Side-chain requirements of a nanobody against a bacterial PIN domain protein

An aspartate on a loop stood out in the otherwise largely helical site examined on this bacterial PIN domain protein. Beside it lay a hydrophobic patch of leucines and phenylalanines, bordered by further acidic residues. All structures and outcomes described here came from computational prediction, and none was checked by experiment.

Target sequence: MYLIDTNIFLEVLLDQERSAECQELLETLQDREVLFYVSSFTIHSIEVILERNELYEPLVDFLYDIHKTKGLKRFDTDTLEEMEAIKLAQKSSLDCDDAIQYYICKTYNFKIVSFDNHFDSTDVERIEPKDVFTPPAPFSSC

Starting nanobody: QVQLQESGGGLVQAGGSLRLSCAASGNFLSRAIMGWYRQAPGKEREFVAAISLIGKTNYADSVKGRFTISRDNAKNTVYLQMNSLKPEDTAVYYCASGYGRYWGQGTQVTVSS

Co-folded model of the target and the binder:
Amino acid sequence: MYLIDTNIFLEVLLDQERSAECQELLETLQDREVLFYVSSFTIHSIEVILERNELYEPLVDFLYDIHKTKGLKRFDTDTLEEMEAIKLAQKSSLDCDDAIQYYICKTYNFKIVSFDNHFDSTDVERIEPKDVFTPPAPFSSC
Amino acid sequence: QVQLQESGGGLVQAGGSLRLSCAASGNFLSRAIMGWYRQAPGKEREFVAAISLIGKTNYADSVKGRFTISRDNAKNTVYLQMNSLKPEDTAVYYCASGYGRYWGQGTQVTVSS
Repeated sequence: MYLIDTNIFLEVLLDQERSAECQELLETLQDREVLFYVSSFTIHSIEVILERNELYEPLVDFLYDIHKTKGLKRFDTDTLEEMEAIKLAQKSSLDCDDAIQYYICKTYNFKIVSFDNHFDSTDVERIEPKDVFTPPAPFSSC
Repeated sequence: QVQLQESGGGLVQAGGSLRLSCAASGNFLSRAIMGWYRQAPGKEREFVAAISLIGKTNYADSVKGRFTISRDNAKNTVYLQMNSLKPEDTAVYYCASGYGRYWGQGTQVTVSS
């Protein structure tokens, strides 16, 4: 099971340096054999960022994509779970931004898909998009 | 699952202008980054221009200052304004998304001297 970190979506949405490999991973979310999660924290973070860029119609489209993507499940945390996440982060080298993602991955035994190397100092396994994606390139099969 | 449909190609004299359009539909994340490639006879496809969701643009050196890419997110349409056209710009122009994962059928642009 994988949790997709916020920076993976932002690479594509904001056309950042590693956007192409993130795009390749996000294409696999329609594959029913692999199940991924996205936290409500990540979704709300993207909402704020797209609103700040005045991208209201794209935001609606993004949320619809998330809703329709069969290989992707939304993971909600409640207030008590988020309180526990903050306490856990204070006992580790993680900052508060990573706390919720770490809590989910530790509690439910998920790997995190992220470019944030702060997770490397934790007991949560971090993996990058290219290492999740298996050998056949999407375009070579045709 | 992205569909791309180009329009606006044709014959134009050197120094002229032409505007290409690409209507896009399908999975949003797969079309967040849109662009244009071209293929001249006997040559490989080459990158022309790309535009991100937030309007960040990138151009091939051979077209900088002459071509302008833009998008209308409400219409799911990407445009390529081609000015100061040269015979060397003659090619089939392809709309693309997902860093070349999805392609349109192409539209012919012919620049006569």

Residues were numbered sequentially along each chain, without an antibody scheme. In the starting model, the binder's CDR1 loop placed F28 and L29 on the patch around target F62, with polar contacts to target D65 and E27 on either side. CDR2 reached from the loop aspartate, target D15, to target L55 and P58, while CDR3 met D15 and the helix carrying E27. Each step edited the binder and was compared with the reference, the best design up to that point, which at first was the starting nanobody.

1. L53E, in CDR2, was expected to give a much weaker binder. The leucine had rested against target L55 and P58, whereas the glutamate variant could not be placed on the target with confidence. A carboxylate is costly to remove from water, and these nonpolar neighbours probably offered nothing in return.

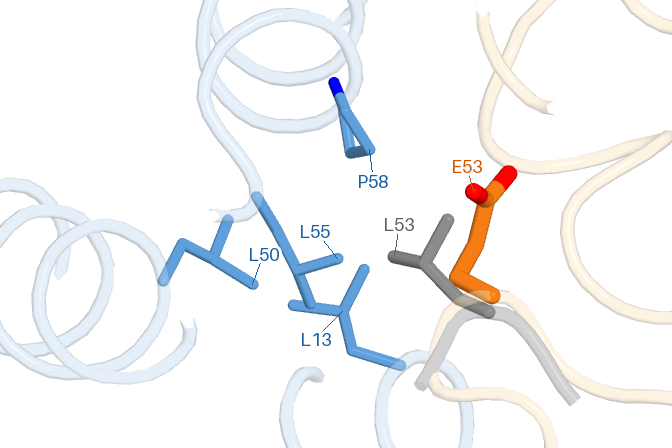
Binder edit L53E near target L13, L50, L55 and P58, with the old side chain in gray, the new one in orange and target residues in blue. Dashes in these pictures mark polar contacts in a single prediction; the discussion ignores those that don't recur across predictions.

2. With L53T, computed binding went down sharply. No reliable arrangement of the complex emerged to show what became of the contacts with target L55 and P58. Since threonine is uncharged, charge alone could not account for the sensitivity of this position, and the shorter, more polar side chain presumably covered the surface poorly.

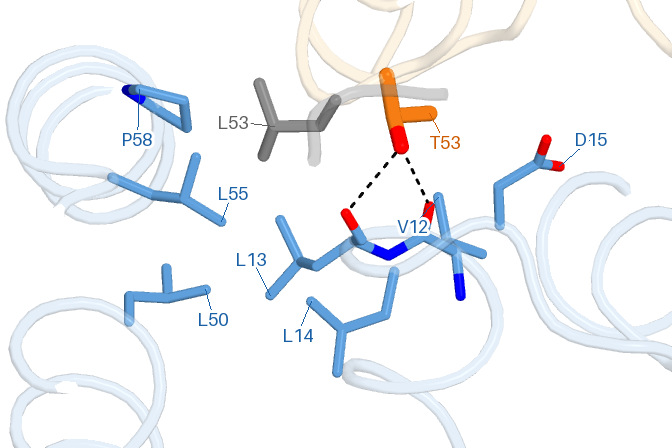
Binder edit L53T with target L13, L50, L55 and P58.

3. I33L, in CDR1, left computed binding about level, and the reference was retained. Leucine lay against target D15 as isoleucine had, and binder L29 picked up a contact with target V12. Moving the branch point of a nonpolar side chain apparently mattered little beside the aspartate.

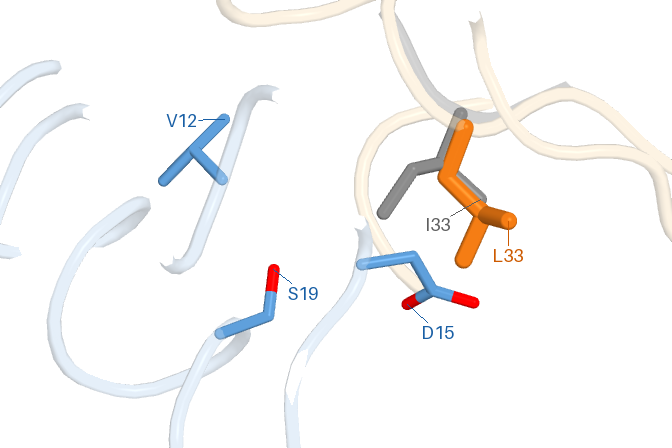
Binder edit I33L beside target V12, D15 and S19.

4. S30D+I33V+Y102F was expected to hurt binding. In CDR1, the new aspartate traded serine's hydrogen bond to target E27 for bonds to target Q23 and Q30 while still touching E27, and the valine stayed against target D15. In CDR3, phenylalanine also remained against E27 but lacked the tyrosine's hydrogen bond to it. Depriving that glutamate of donors while setting a like charge beside it was a plausible cause, although the edits were not separated.

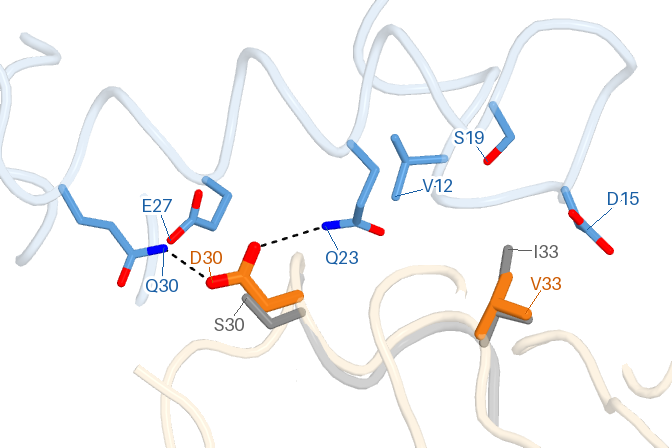
Binder edits S30D and I33V among target D15, Q23, E27 and Q30.

5. N27P+F28L+Y99D lowered computed binding greatly. In the reference, binder N27 and the backbone of F28 hydrogen-bonded to target D65, the F28 ring lay on target P58, D61 and F62, and Y99 of CDR3 bonded to target D15 and S19. The variant's position was too uncertain to assign new contacts. Proline may have distorted CDR1, leucine may have covered less surface, or aspartate may have been repelled by D15.

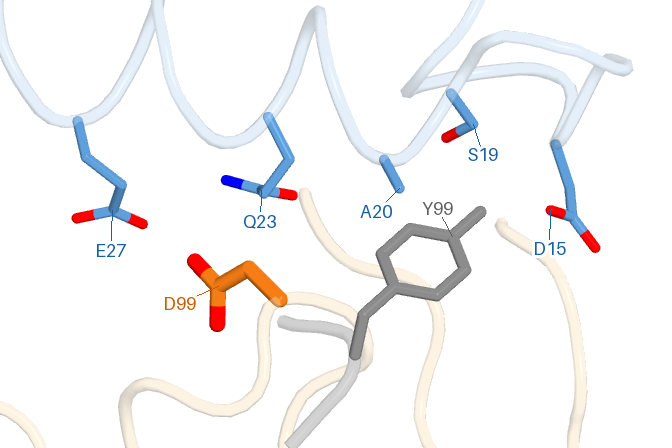
Binder edit Y99D, with the variant overlaid on the earlier design's pose, near target D15, S19, A20 and Q23.

6. N27I, in CDR1, was expected to make a weaker binder. The asparagine's hydrogen bond to target D65 gave way to a simple contact with target Q30. A branched, nonpolar side chain seemed a poor match for this polar border of the site, though the lost bond need not have been the cause.

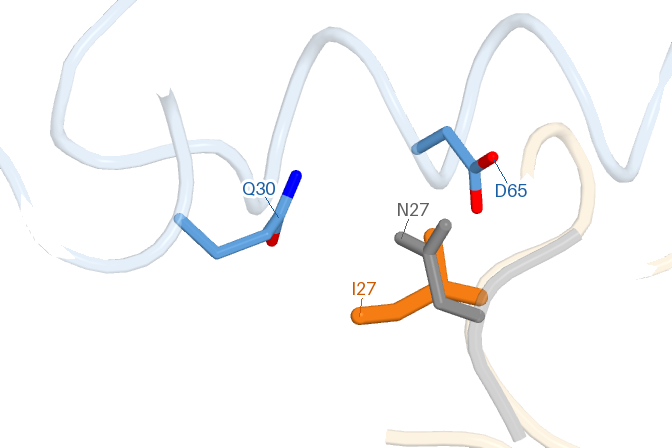
Binder edit N27I with target Q30 and D65.

7. L29F made no appreciable difference to computed binding and was not adopted. The ring kept leucine's contacts with target F9, L13 and F62 and extended to V12 and L26. However, binder positions 27 and 29 lost their hydrogen bonds to target D65, while binder F28 settled against D65 and the backbone of S30 bonded to target Q23. The patch evidently had room for a larger residue, with gains and losses along CDR1 perhaps cancelling.

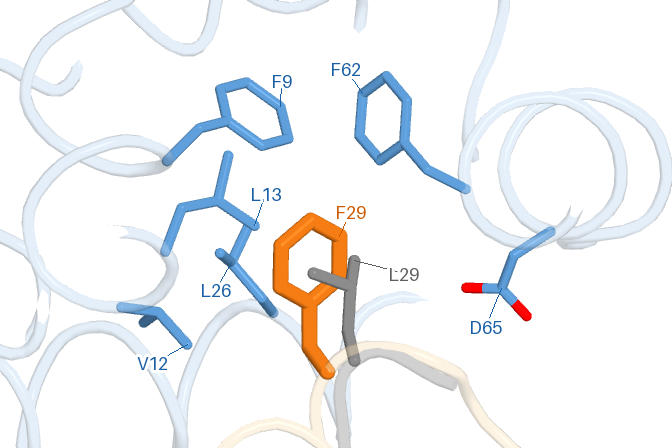
Binder edit L29F among target F9, V12, L13, L26 and F62.

8. After I33R, computed binding was essentially unchanged, and the reference stood. Arginine preserved the contact with target D15 and added a salt bridge to it. The attraction may have been offset by the cost of desolvating and ordering a long charged side chain, a common balance at protein surfaces.

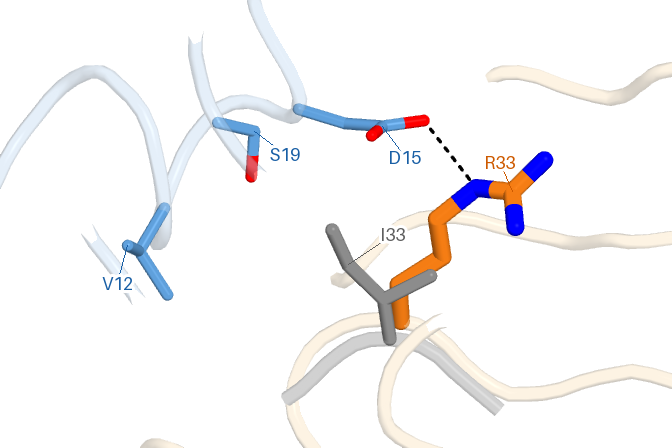
Binder edit I33R next to target V12, D15 and S19.

9. N27Y+L29K+G98I was expected to hurt binding severely. Before the edits, binder N27 had bonded to target D65, L29 had sat among target F9, L13 and F62, and G98 of CDR3 had only grazed target Q23. Afterwards the model yielded no trustworthy complex. Putting a charged lysine into the hydrophobic patch was a likely culprit, but the added bulk at the other positions could also have contributed.

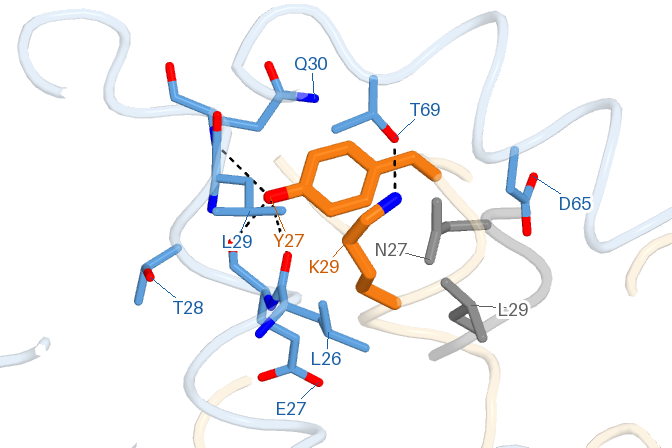
Binder edits N27Y and L29K near target L26, E27, Q30 and D65.

10. Computed binding fell steeply with I54Y+G98R+Y102P. In the reference, I54 of CDR2 touched target L14, binder G98 lay at the fringe of target Q23, and binder Y102 leaned on and hydrogen-bonded to target E27. No dependable placement was found for the variant. Proline could not supply the tyrosine's hydroxyl and might have bent CDR3, while the larger residues at 54 and 98 might have crowded the interface.

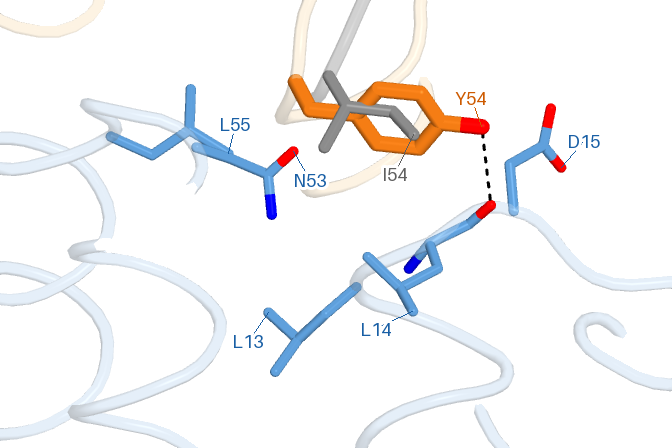
Binder edit I54Y with target L13, L14, N53 and L55.

11. S30L was expected neither to help nor to hurt, so serine was kept. Leucine rested on target E27 in place of the hydrogen bond, framework residue A74 of the binder reached target E57, and binder N27 lost its bond to target D65. Nonpolar contact at position 30 thus seemed able to stand in for a polar one. As in step 7, the N27 bond was lost without a net penalty, so it was unlikely to explain step 6 alone.

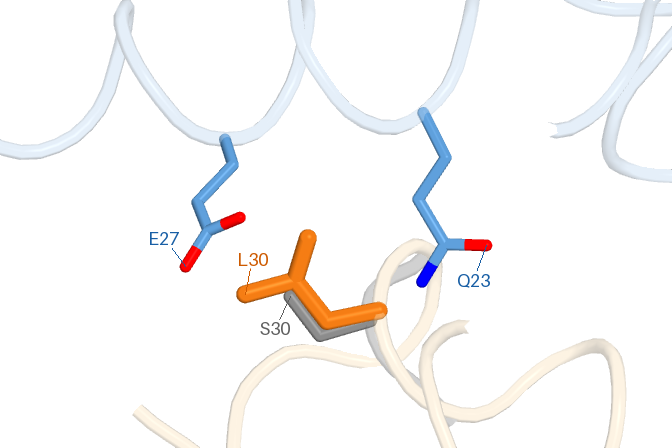
Binder edit S30L beside target Q23 and E27.

12. I54V held computed binding roughly steady and was not carried forward. The shorter valine drew back from target L14, only brushing it and target L13, N53 and L55, while binder S30 gained a hydrogen bond to target Q30. Either the close contact with L14 was worth little or the new bond compensated for it.

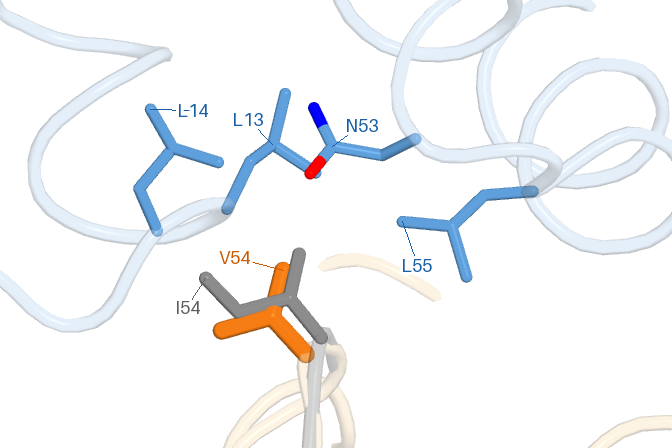
Binder edit I54V near target L13, L14, N53 and L55.

13. I33T was expected to give a stronger binder and became the reference. Threonine touched target D15 just as isoleucine had, and the new contacts appeared elsewhere: K56 of CDR2 closed against D15 in a salt bridge, and binder A74 met target E57. Given that leucine and arginine had changed little at position 33, a residue both small and polar may have suited the aspartate while leaving the lysine room to approach.

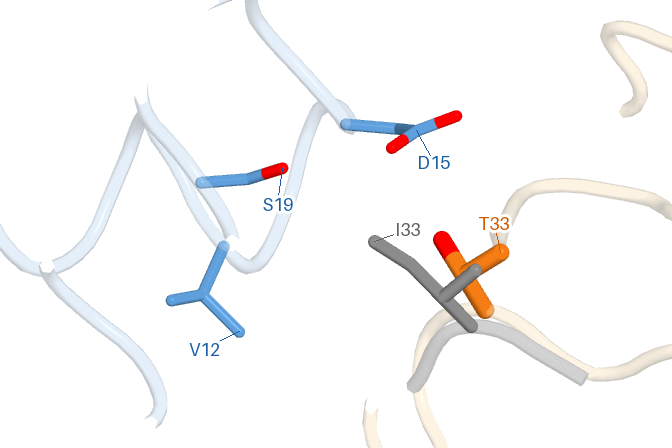
Binder edit I33T with target V12, D15 and S19.

14. L53W, made on the design carrying I33T, sent computed binding far down. Leucine's fit against target L55 and P58 was replaced by a complex too uncertain to interpret. Tryptophan is hydrophobic but much larger, so together with steps 1 and 2 the result suggested that this spot selected for size and shape as well as nonpolar character.

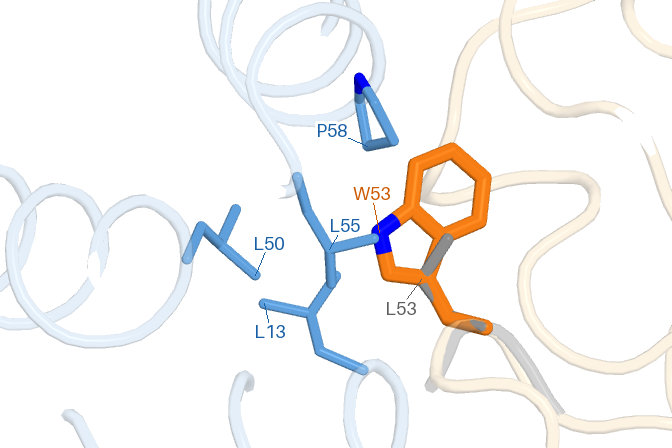
Binder edit L53W, with the variant superimposed on the earlier design's pose, near target L13, L50, L55 and P58.

15. With S30T, computed binding went up, and the edit joined I33T in the reference. Threonine retained the hydrogen bond to target E27, pressed against that residue as well, and bonded through its backbone to target Q23. Binder L29 gained contact with target V12, while R101 of CDR3 exchanged close packing against E27 for a hydrogen bond to Q23. The added methyl group probably supplied some of the contact seen with leucine without sacrificing the hydroxyl.

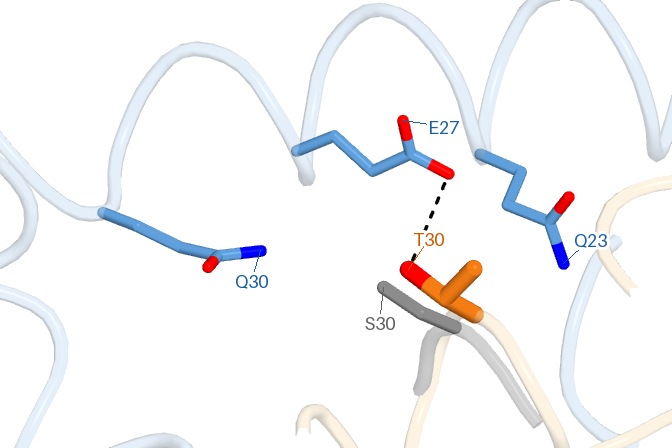
Binder edit S30T beside target Q23, E27 and Q30.

16. F28L+A32L+R101G was expected to be a far weaker binder. Leucine at 28 stayed on target D61 and F62 but no longer reached P58, and leucine at 32 pressed on target V12, which alanine had scarcely met. Glycine at 101 removed the arginine's salt bridges with target E24 and E27 and its hydrogen bond to Q23. CDR1 also appeared to shift, as binder L29 left target V12, L13 and D65 for I66, and binder N27 engaged target D65 and T69. Both the lost charge pairing and the disturbed patch could have mattered, and no single edit could be blamed.

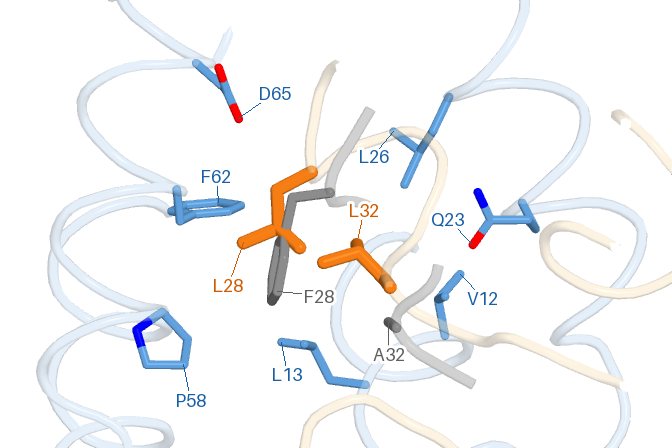
Binder edits F28L and A32L among target V12, L13, P58, F62 and D65.

17. T30F+S52R+Y99G was expected to help, and all three edits entered the reference. Phenylalanine gave up threonine's hydrogen bonds and spread across target Q23, L26, E27 and Q30. In CDR2, arginine added a salt bridge with target D15, which serine had merely touched. Glycine abandoned the tyrosine's contacts with target D15, S19 and A20 and only skirted Q23. Elsewhere, binder L29, A32 and I54 gained contacts with target L26, L13 and L55, respectively, while L29 and R101 lost hydrogen bonds to Q23. Broader packing and the new charge pair plausibly outweighed the lost bonds, but the gain belonged to the combination.

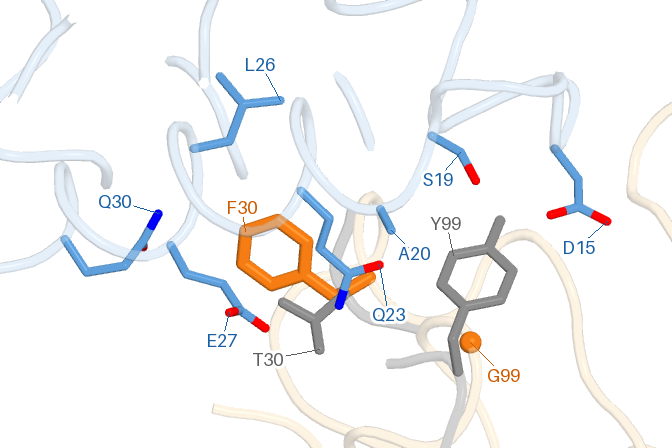
Binder edits T30F and Y99G with target D15, S19, Q23, L26, E27 and Q30.

18. N27Q left computed binding much as it was, and asparagine was retained. In this reference, binder N27 hydrogen-bonded to target Q30, and glutamine kept that bond while lying more closely against the same residue. Either amide seemed adequate at this polar edge.

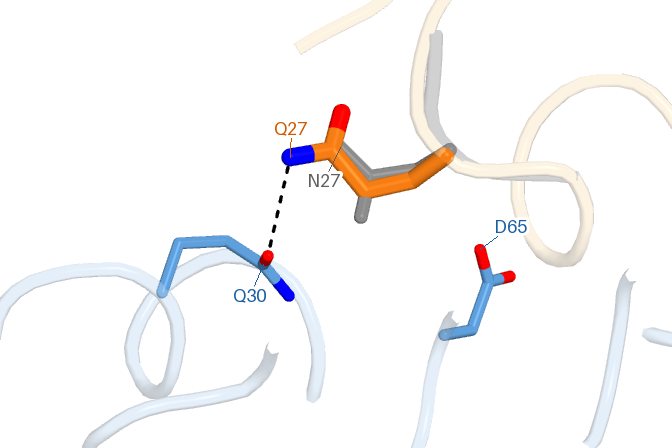
Binder edit N27Q near target Q30 and D65.

The best design overall was that of step 17, which differed from the start by S30F+I33T+S52R+Y99G and was expected to be a much stronger binder, with a confidently modelled interface.

Final sequence: QVQLQESGGGLVQAGGSLRLSCAASGNFLFRATMGWYRQAPGKEREFVAAIRLIGKTNYADSVKGRFTISRDNAKNTVYLQMNSLKPEDTAVYYCASGGGRYWGQGTQVTVSS

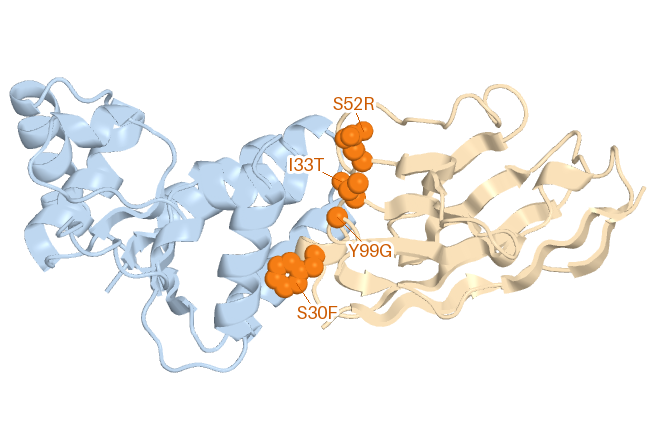
The whole final complex, with the target in pale blue, the binder in pale orange and side chains that differ from the start as orange spheres.

Taken together, the predictions favored a binder with a hydrophobic CDR1 core. Binder F28 and L29 covered the patch around target L13 and F62, with phenylalanine also tolerated at 29, and their backbones bonded to target D65. Position 30 did best with threonine or, alongside S52R+Y99G, a phenylalanine lying along the target helix. In CDR2, position 53 called for leucine against target L55 and P58, whereas position 54 accepted isoleucine or valine.

Around that core, the predictions favored polar and basic partners for the target's polar and acidic border. These were an amide at binder position 27, threonine at 33 and arginine at 52 facing target D15, and R101 and Y102 facing target E27, although the last three positions were edited only in combinations. A salt bridge alone did not ensure a predicted gain. The clearest things to avoid were an acidic, small polar or very bulky residue at 53 and isoleucine at 27. With less certainty, the combined edits also argued against leucine at 28, a charge at 29, proline in the contacting loops, aspartate beside the target's acids, and stripping E27 of its polar partners.